The target is a helix-turn-helix transcriptional regulator from Actinomycetes, or possibly one domain of it.

Target sequence: MSTSAHTLDTASTTEAATYLGLSPRTLEKWRSTGRGPVYARLGRRLIVYRFEDLDNWVMANRVGGESE

Starting minibinder sequence: PPADQEITARVVGDEITFSLRLSDGGRVLKTASVTVSRRSLATEPIGALYEIARRFEAALDEAEERGYPPPDNYPDDLLRVASEALQ

Computed backbone of the complex, before any changes:
Amino acid sequence: MSTSAHTLDTASTTEAATYLGLSPRTLEKWRSTGRGPVYARLGRRLIVYRFEDLDNWVMANRVGGESE
Amino acid sequence: PPADQEITARVVGDEITFSLRLSDGGRVLKTASVTVSRRSLATEPIGALYEIARRFEAALDEAEERGYPPPDNYPDDLLRVASEALQ
């Protein structure tokens, strides 16, 4: 996924919702109720999700075959 | 109405300088810039993004105090520019 050697590994609420097949409103509601994927609040206006944490959340909630 | 927002990044060697310009009809309301290393953005994106957000949100807060709510696309724009800067 890298250009040269690096790729940004974070997503906005909008991108994270698209990645999970959800609406951004769903992620917003989950944040307000303490549910959903792990996220970071960076200041007052920026919420980021790491793609690794989105994947981990999917694995924890949808359980299927998993490779190491 | 929200101010017009322009976020850009300039890459020089291992440094990436992110700049924010907030404007109203061509009038510059506020600018901010912050430099992070390319390595830190690639390997510690949360910390690097926090440094950028801290500087940019101060500018957004000042514009908001003048009656310009933060643009809806600030988070998506910042992350897009940061991703492009690493390409």
């Amino acid at each position: 996924m890298s250009t040269s050697a690096h790729t940004l590994d974070t997503a906005s609420t909008t991108e994270a919702a698209t990645y999970l097949g959800l609406s951004p409103r769903t992620l917003e509601k989950w944040r307000s109720t303490g549910r959903g994927p792990v996220y970071a609040r960076l200041g007052r206006r920026l919420i980021v999700y790491r793609f690794e944490d989105l994947d981990n959340w999917v694995m924890a909630n949808r359980v299927g075959g998993e490779s190491e | 109405p929200p101010a017009d927002q322009e976020i850009t990044a300039r890459v020089v060697g291992d440094e990436i300088t992110f700049s924010l310009r907030l404007s109203d009809g061509g009038r510059v309301l506020k600018t901010a810039s912050v430099t992070v290393s390319r390595r830190s953005l690639a390997t510690e994106p949360i910390g690097a993004l926090y440094e950028i957000a801290r500087r940019f949100e101060a500018a957004l807060d000042e514009a908001e105090e003048r009656g310009y709510p933060p643009p809806d696309n600030y988070p998506d724009d910042l992350l897009r520019v940061a991703s492009e800067a690493l390409q």

All structures and effects described here come from computation, and none has been measured in an experiment.

## Mutant 1

Leu79→Met, in helix 3 of the binder, is predicted to be beneficial. Leucine lies against target Leu8, Ala11, Ser12 and Val48. Methionine gives up Leu8 but reaches target Thr10 and Leu46, while binder Leu49 loses Thr10. A longer, unbranched side chain may adapt better to this surface, where a loop meets a strand. The mutant becomes the parent sequence.

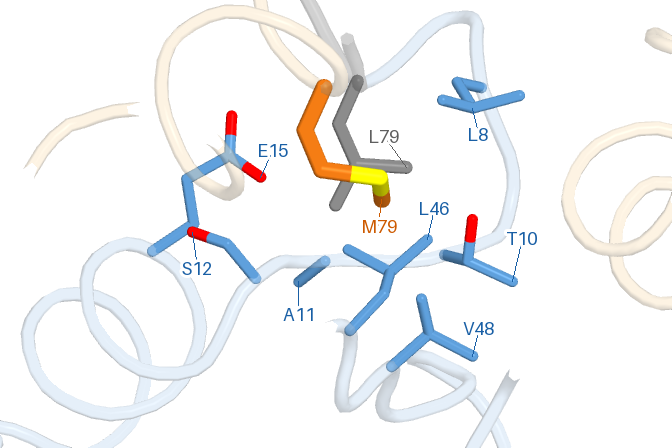
Leu79→Met, with the old side chain in gray, the new one in orange, and target residues including Thr10, Ser12, Leu46 and Val48 in blue. In every panel, a dashed line is a polar contact in that particular model; the text follows the consensus of the predictions, so the two can differ.

## Mutant 2

For Leu60→Gln with Ser83→Thr, the predicted effect is positive. Binder position 60 stays against target Arg45, where a polar amide may be a better neighbor for the charge. Binder Ser83 only grazes target Leu8, whereas threonine, with its extra methyl group, rests on target Thr7. Binder Met79 loses target Leu46. Neither replacement can be credited separately, and both enter the parent sequence.

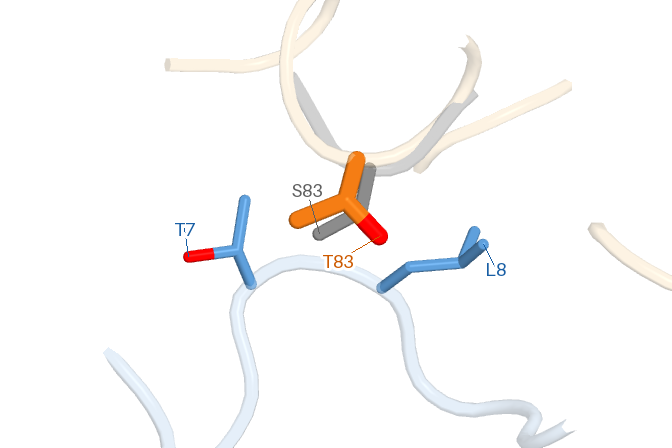
Ser83→Thr beside target Thr7 and Leu8.

## Mutant 3

Glu15→Arg with Ile46→Val is predicted to be neutral. Binder position 15, in strand 2, has no lasting contact with the target whichever charge it carries. In helix 2, Val46 keeps isoleucine's contact with target Arg50 and adds target Leu42, to no evident advantage. The parent sequence is unchanged.

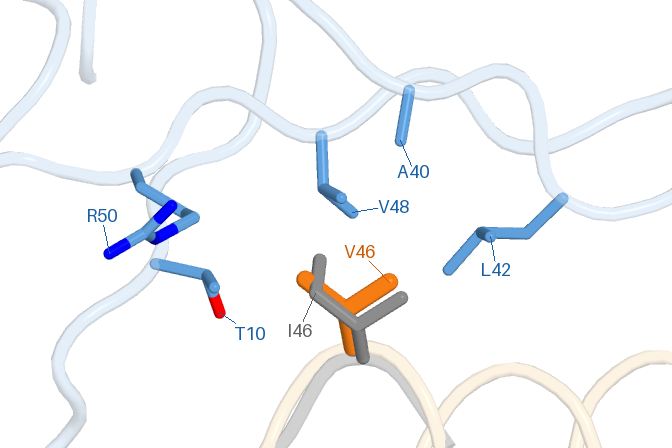
Ile46→Val near target Thr10, Ala40, Leu42, Val48 and Arg50.

## Mutant 4

Pairing Ile46→Val with Ala53→Ser makes essentially no predicted difference. The valine again touches target Leu42 and Arg50. Binder Ala53 barely reaches target Leu42 and Leu46, while serine hydrogen-bonds to the backbone of the former and lies against the latter. The cost of taking a hydroxyl out of water may offset the new bond. The pair is not kept.

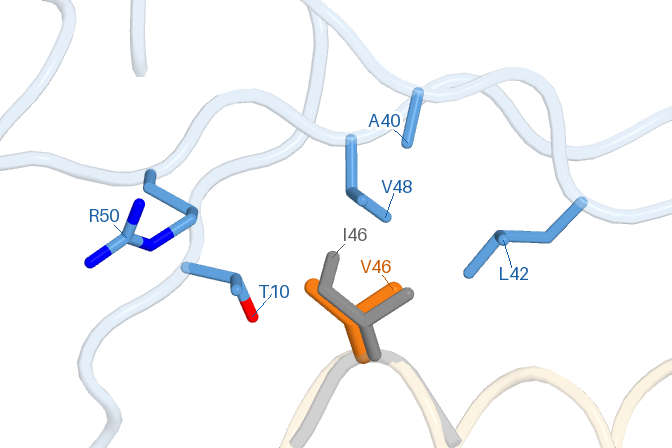
Ile46→Val with target Leu42, Arg50 and their neighbors.

## Mutant 5

The predicted effect of Ile46→Val with Asn73→Ser is negligible. Binder position 73 lies in a loop, where neither side chain steadily engages the target, and the valine adds target Leu42 as before. The parent sequence stays as it is.

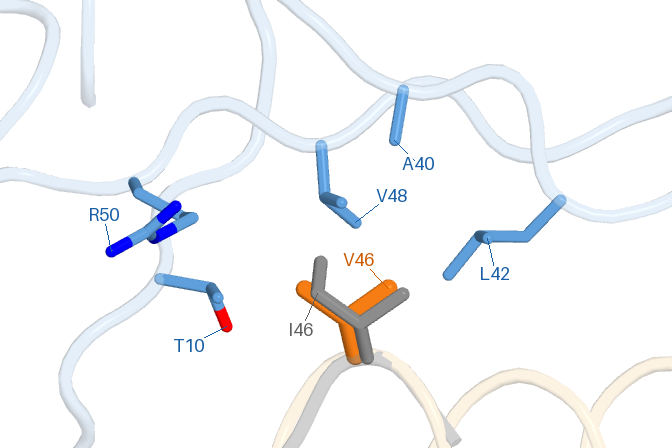
Ile46→Val facing target Leu42, Val48 and Arg50.

## Mutant 6

Together, Val34→Ala, Ile46→Val, Ala53→Ser and Gln87→Ser are predicted to be beneficial. Binder position 34, in strand 3, makes no stable target contact before or after. Val46 touches target Leu42 and Arg50, Ser53 only skims target Leu42 and Leu46, and Ser87 largely withdraws from target Thr7.

Elsewhere, binder Pro75 and Leu78 meet target Leu46, binder Leu49 regains target Thr10, and binder Met79 leaves target Leu8, Thr10 and Ala11. Since the replacements at 46 and 53 are neutral as a pair, the gain presumably needs at least one of the others, perhaps through a shift in helix packing. All four join the parent sequence.

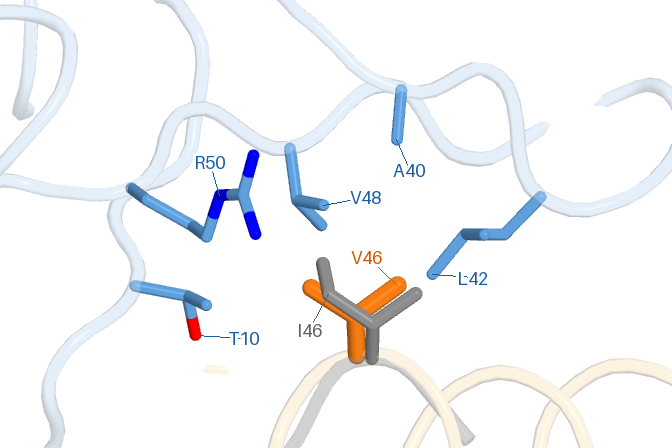
Ile46→Val and the target surface around Ala40, Leu42 and Arg50.

## Mutant 7

Glu57→Asp is predicted to be neutral. From binder helix 2, glutamate lies along the target loop of Gly43, Arg44 and Arg45 and hydrogen-bonds to the arginines' backbone. The shorter aspartate loses Gly43 but remains hydrogen-bonded to the loop and forms a salt bridge with target Arg45. Either acid seems to suit this basic site, and the parent sequence keeps glutamate.

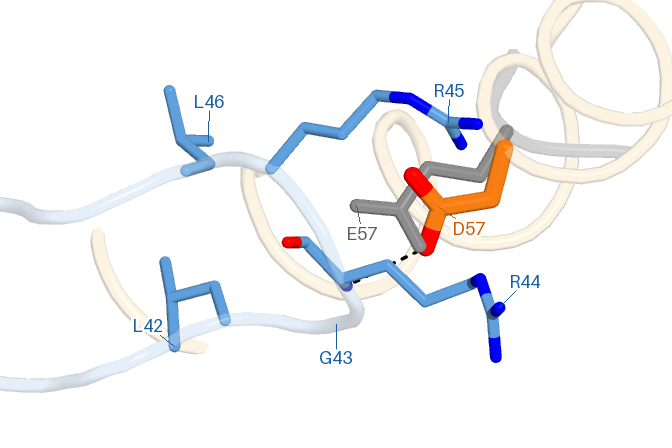
Glu57→Asp beside the target stretch from Leu42 to Leu46.

## Mutant 8

The combination of Val46→Gln, Tyr74→Phe, Pro75→Glu and Met79→Val is predicted to be strongly deleterious. Gln46 adds target Val48, Phe74 stays on target Arg45, and Glu75 gains a hydrogen bond to the backbone of target Ile47. However, the short Val79 loses target Leu46 and Val48, and binder Glu57 lets go of target Gly43 and Arg45. Thinner hydrophobic packing and a looser hold on the loop could outweigh the gains, though no single replacement can be blamed. None is kept.

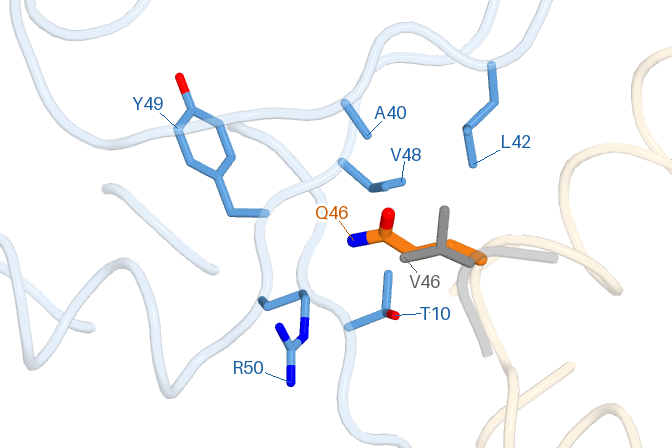
Val46→Gln near target Leu42, Val48, Tyr49 and Arg50.

## Mutant 9

Tyr50→Arg with Ser87→Tyr has a large negative predicted effect. Binder position 50 still touches target Leu42, and Tyr87 gains a hydrogen bond to target Thr7, but binder Val46, Leu49 and Pro75 lose target Arg50, Thr10 and Leu46, respectively. One possible cause is the exchange of an aromatic ring for a positive charge beside a leucine on an arginine-rich surface. Both replacements are dropped.

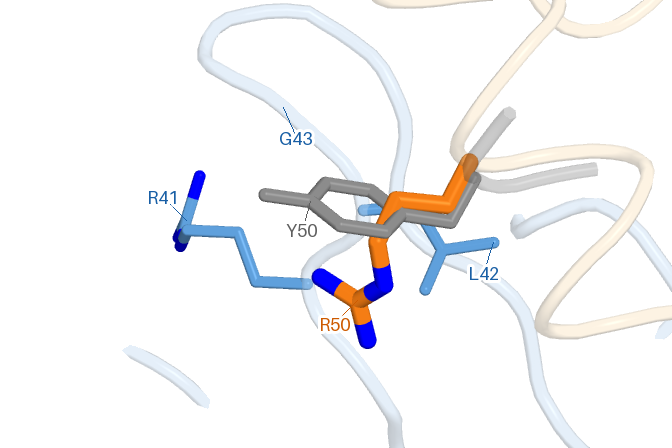
Tyr50→Arg beside target Arg41, Leu42 and Gly43.

## Mutant 10

On its own, Leu86→His is predicted to be highly deleterious. Near the end of binder helix 3, both side chains touch target Thr7 and Leu8, and histidine adds a hydrogen bond to the Thr7 backbone. Meanwhile, binder Thr83, Pro75 and Leu49 part from target Thr7, Leu46 and Thr10, respectively. The flat, polar ring probably fits this site less well than leucine and unsettles packing farther away. Leu86 stays.

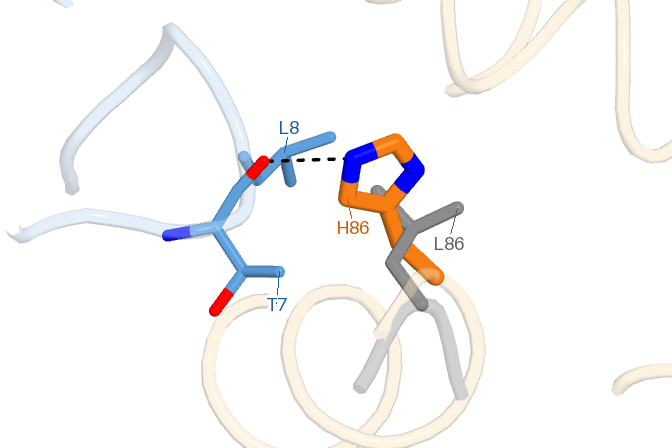
Leu86→His against target Thr7 and Leu8.

## Mutant 11

With Val46→Gln and Tyr50→Phe, the predicted effect is negative. Gln46 trades target Arg50 for target Val48 and a hydrogen bond to Thr10, while Phe50 remains on target Leu42. Binder Pro75 and Leu78 both lose target Leu46, and binder Leu49 loses Thr10. That lost packing may explain the result, but the roles of the new amide and the missing hydroxyl cannot be separated. The parent sequence is retained.

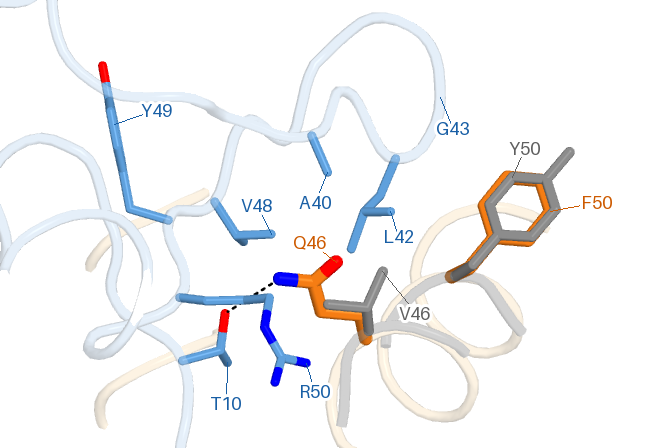
Val46→Gln and Tyr50→Phe with target residues including Thr10, Leu42, Val48 and Arg50.

## Mutant 12

Tyr50→Val, Asp61→Gln, Tyr74→Glu and Asp76→His are jointly predicted to be severely deleterious. The mutant cannot be placed reliably on the target, so its contacts are unknown. In the parent sequence, Tyr50 covers target Leu42, Asp61 forms salt bridges with target Arg44 and Arg45, Tyr74 leans on that same Arg45, and Asp76 hydrogen-bonds to target Ser12 and Thr14. Changing them all plausibly removes too much support, and the mutant is discarded.

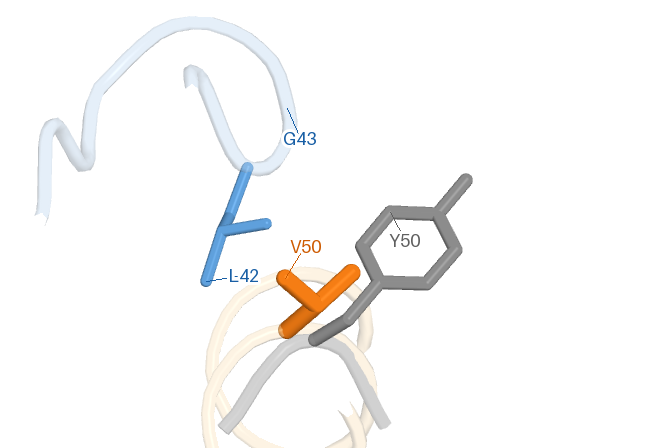
Tyr50→Val near target Leu42 and Gly43, with the mutant superimposed on the pose of the parent sequence.

## Mutant 13

The reversion Val46→Ile is predicted to be neutral. Isoleucine keeps target Arg50 and loses target Leu42. The two β-branched hydrophobic residues appear interchangeable here, which suggests that the gain in mutant 6 does not depend on valine. The parent sequence continues with Val46.

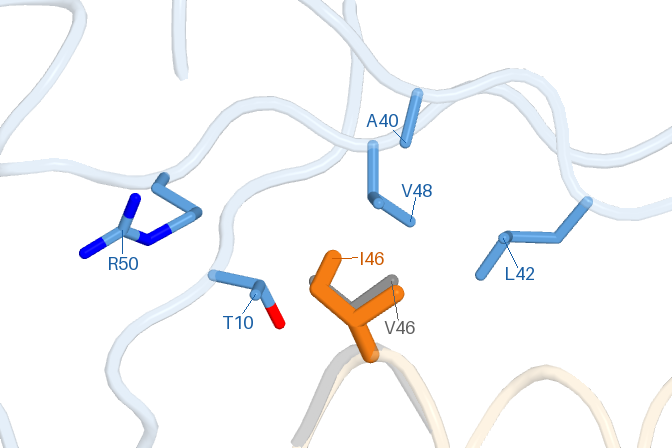
Val46→Ile among target Thr10, Ala40, Leu42, Val48 and Arg50.

## Mutant 14

For Met79→Trp, the predicted effect is strongly negative. Methionine fits against target Ser12, Leu46 and Val48, whereas the tryptophan mutant yields no trustworthy model of the complex. A bulky, rigid indole is probably too large for a site that accommodates leucine or methionine. Met79 is kept.

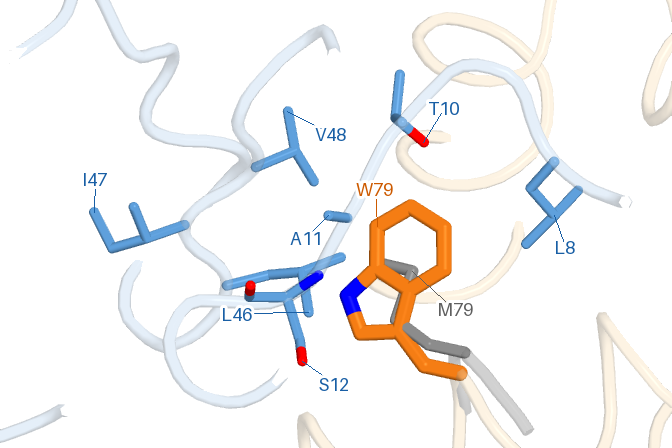
Met79→Trp with target residues including Leu8, Ser12, Leu46 and Val48.

## Mutant 15

Glu57→Asp with Gln60→Ala leaves the prediction about where it is. Asp57 hydrogen-bonds to the backbone of target Arg44 and pairs with the charge of target Arg45, which Ala60 still touches. Binder Met79 spreads onto target Leu8, Thr10 and Ala11, while binder Pro70 and Pro75 lose their contacts. The amide at position 60 seems dispensable, at least alongside Asp57. Neither replacement is adopted.

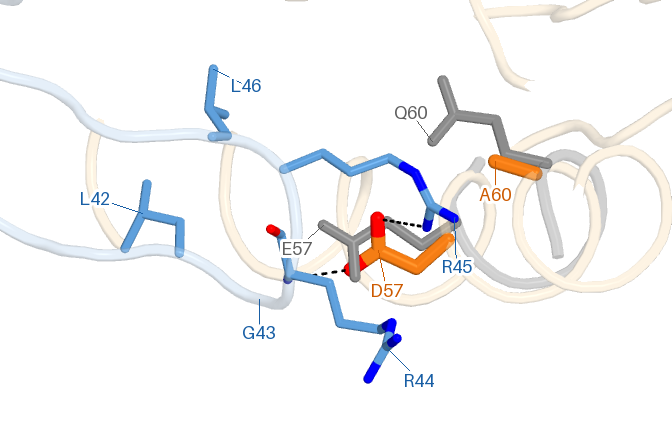
Glu57→Asp and Gln60→Ala along the target segment from Leu42 to Leu46.

## Mutant 16

Combining Val46→Phe, Pro75→Ala, Met79→Leu and Thr83→Ser is predicted to be strongly deleterious. Phe46 extends to target Thr10, Ala40 and Val48, while binder Leu49 loses Thr10. Ala75 scarcely reaches target Leu46, Leu79 leaves it for target Leu8 and Ala11, and Ser83 only brushes target Thr7 and Leu8. The large ring may crowd its site while helix 3 loosens, although the individual effects are unresolved. The parent sequence stands.

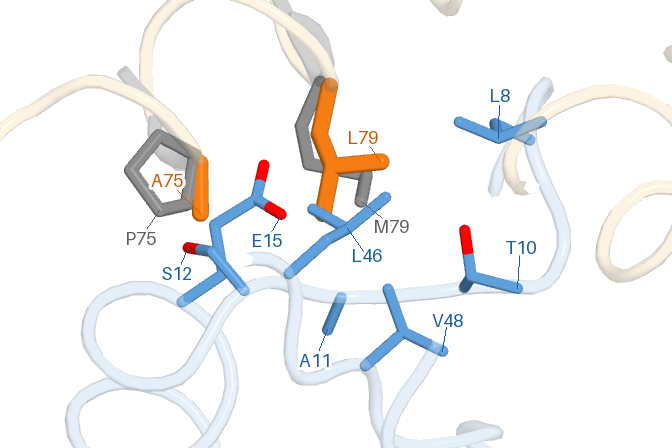
Met79→Leu and Pro75→Ala near target Leu8, Ala11, Ser12, Leu46 and Val48.

## Mutant 17

Asp76→Thr is predicted to be deleterious. From binder helix 3, aspartate hydrogen-bonds to target Ser12 and Thr14. Threonine keeps the bond to Ser12 and touches target Glu15, but loses Thr14. A carboxylate can accept hydrogen bonds through both oxygens, which likely helps it span these polar residues. Asp76 remains.

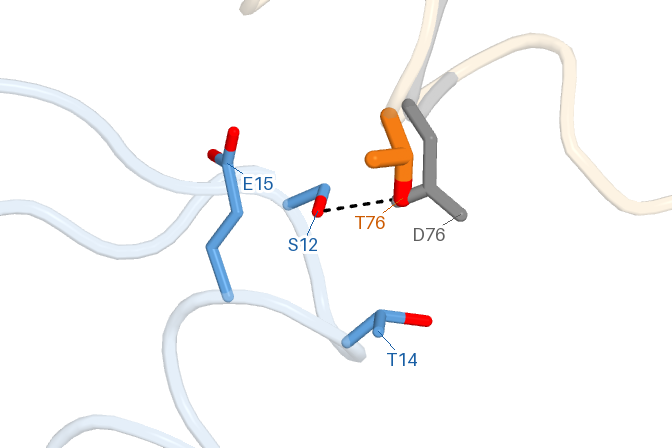
Asp76→Thr beside target Ser12, Thr14 and Glu15.

## Mutant 18

Leu41→Asn, Tyr50→Trp, Asp61→Ser and Ser87→Ala together have a large negative predicted effect. No dependable binding pose emerges, leaving only the old contacts to interpret. Binder Leu41 and Tyr50 sit on target Leu8 and Leu42, respectively, Asp61 pairs with target Arg44 and Arg45, and Ser87 hardly meets target Thr7. Loss of the Asp61 charge, shared with mutant 12, is a plausible cause, but so is a polar residue at 41 or extra bulk at 50. The set is not carried forward.

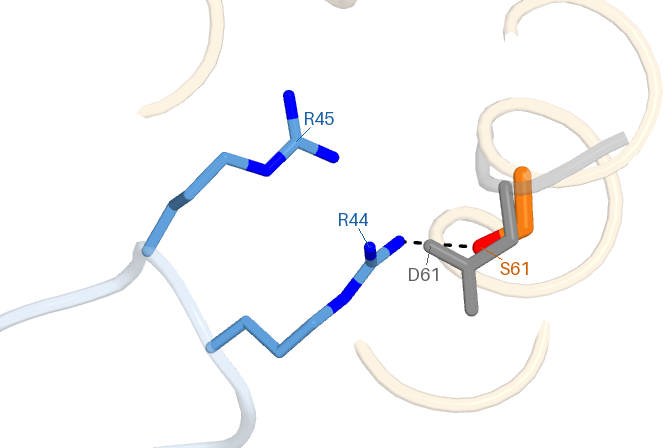
Asp61→Ser with target Arg44 and Arg45.

## Mutant 19

The predicted effect of Glu57→Phe is negative. The ring still touches target Gly43 and Arg45 but cannot reproduce glutamate's hydrogen bonds to the loop backbone, and binder Tyr74 loses Arg45. New contacts, including a salt bridge from binder Glu64 to target Arg44, do not make up the difference. Since aspartate is tolerated, the carboxylate appears to be what matters. Glu57 is retained.

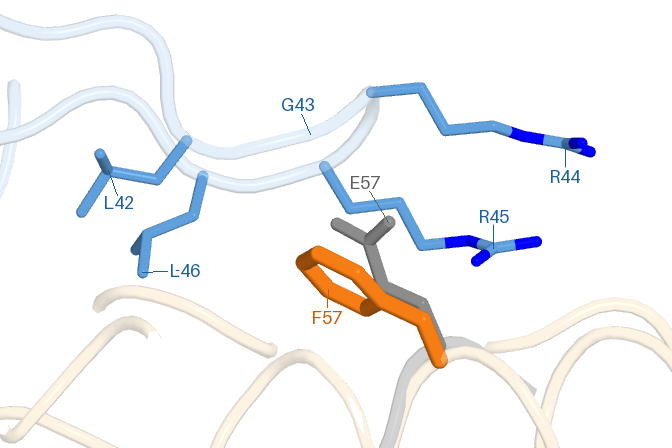
Glu57→Phe beside target Gly43, Arg44, Arg45 and the flanking leucines.

## What the predictions favor

The best design overall is mutant 6, which is predicted to be far better than the starting binder. It carries Val34→Ala, Ile46→Val, Ala53→Ser, Leu60→Gln, Leu79→Met, Ser83→Thr and Gln87→Ser.

Final sequence: PPADQEITARVVGDEITFSLRLSDGGRVLKTASATVSRRSLATEPVGALYEISRRFEAAQDEAEERGYPPPDNYPDDLMRVATEALS

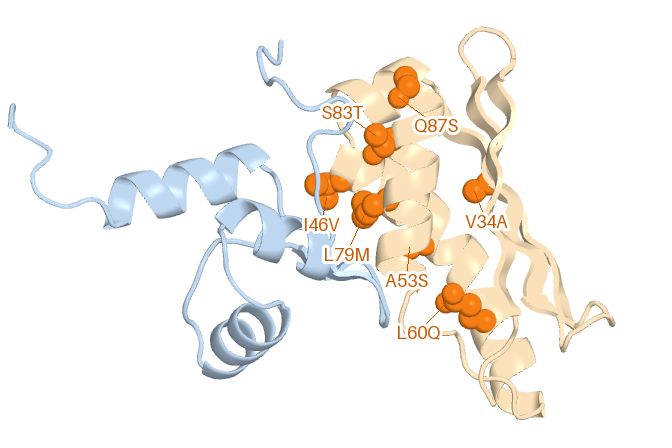
The final complex, with the target in pale blue, the binder in pale orange, and side chains that differ from the start as orange spheres.

Opposite target Arg44 and Arg45, the predictions favor an acidic face on binder helix 2. Glutamate or aspartate at 57 engages the loop backbone, while Asp61 and Glu64 supply salt bridges, although neither of these two is tested alone. On helix 3, aspartate is preferred to threonine at 76 for bridging target Ser12 and Thr14.

The target's nonpolar patches call for hydrophobic side chains of moderate size: methionine at binder position 79 against target Leu46 and Val48, leucine at 86 against target Thr7 and Leu8, and valine or isoleucine at 46. Binder Tyr50, on target Leu42, is safest left in place, since every mutant that alters it fares worse, though always with other replacements present.

The clearest things to avoid are tryptophan at binder position 79, histidine at 86 and phenylalanine at 57. An added hydrogen bond is no assurance of better predicted binding, especially when existing packing is lost along with it.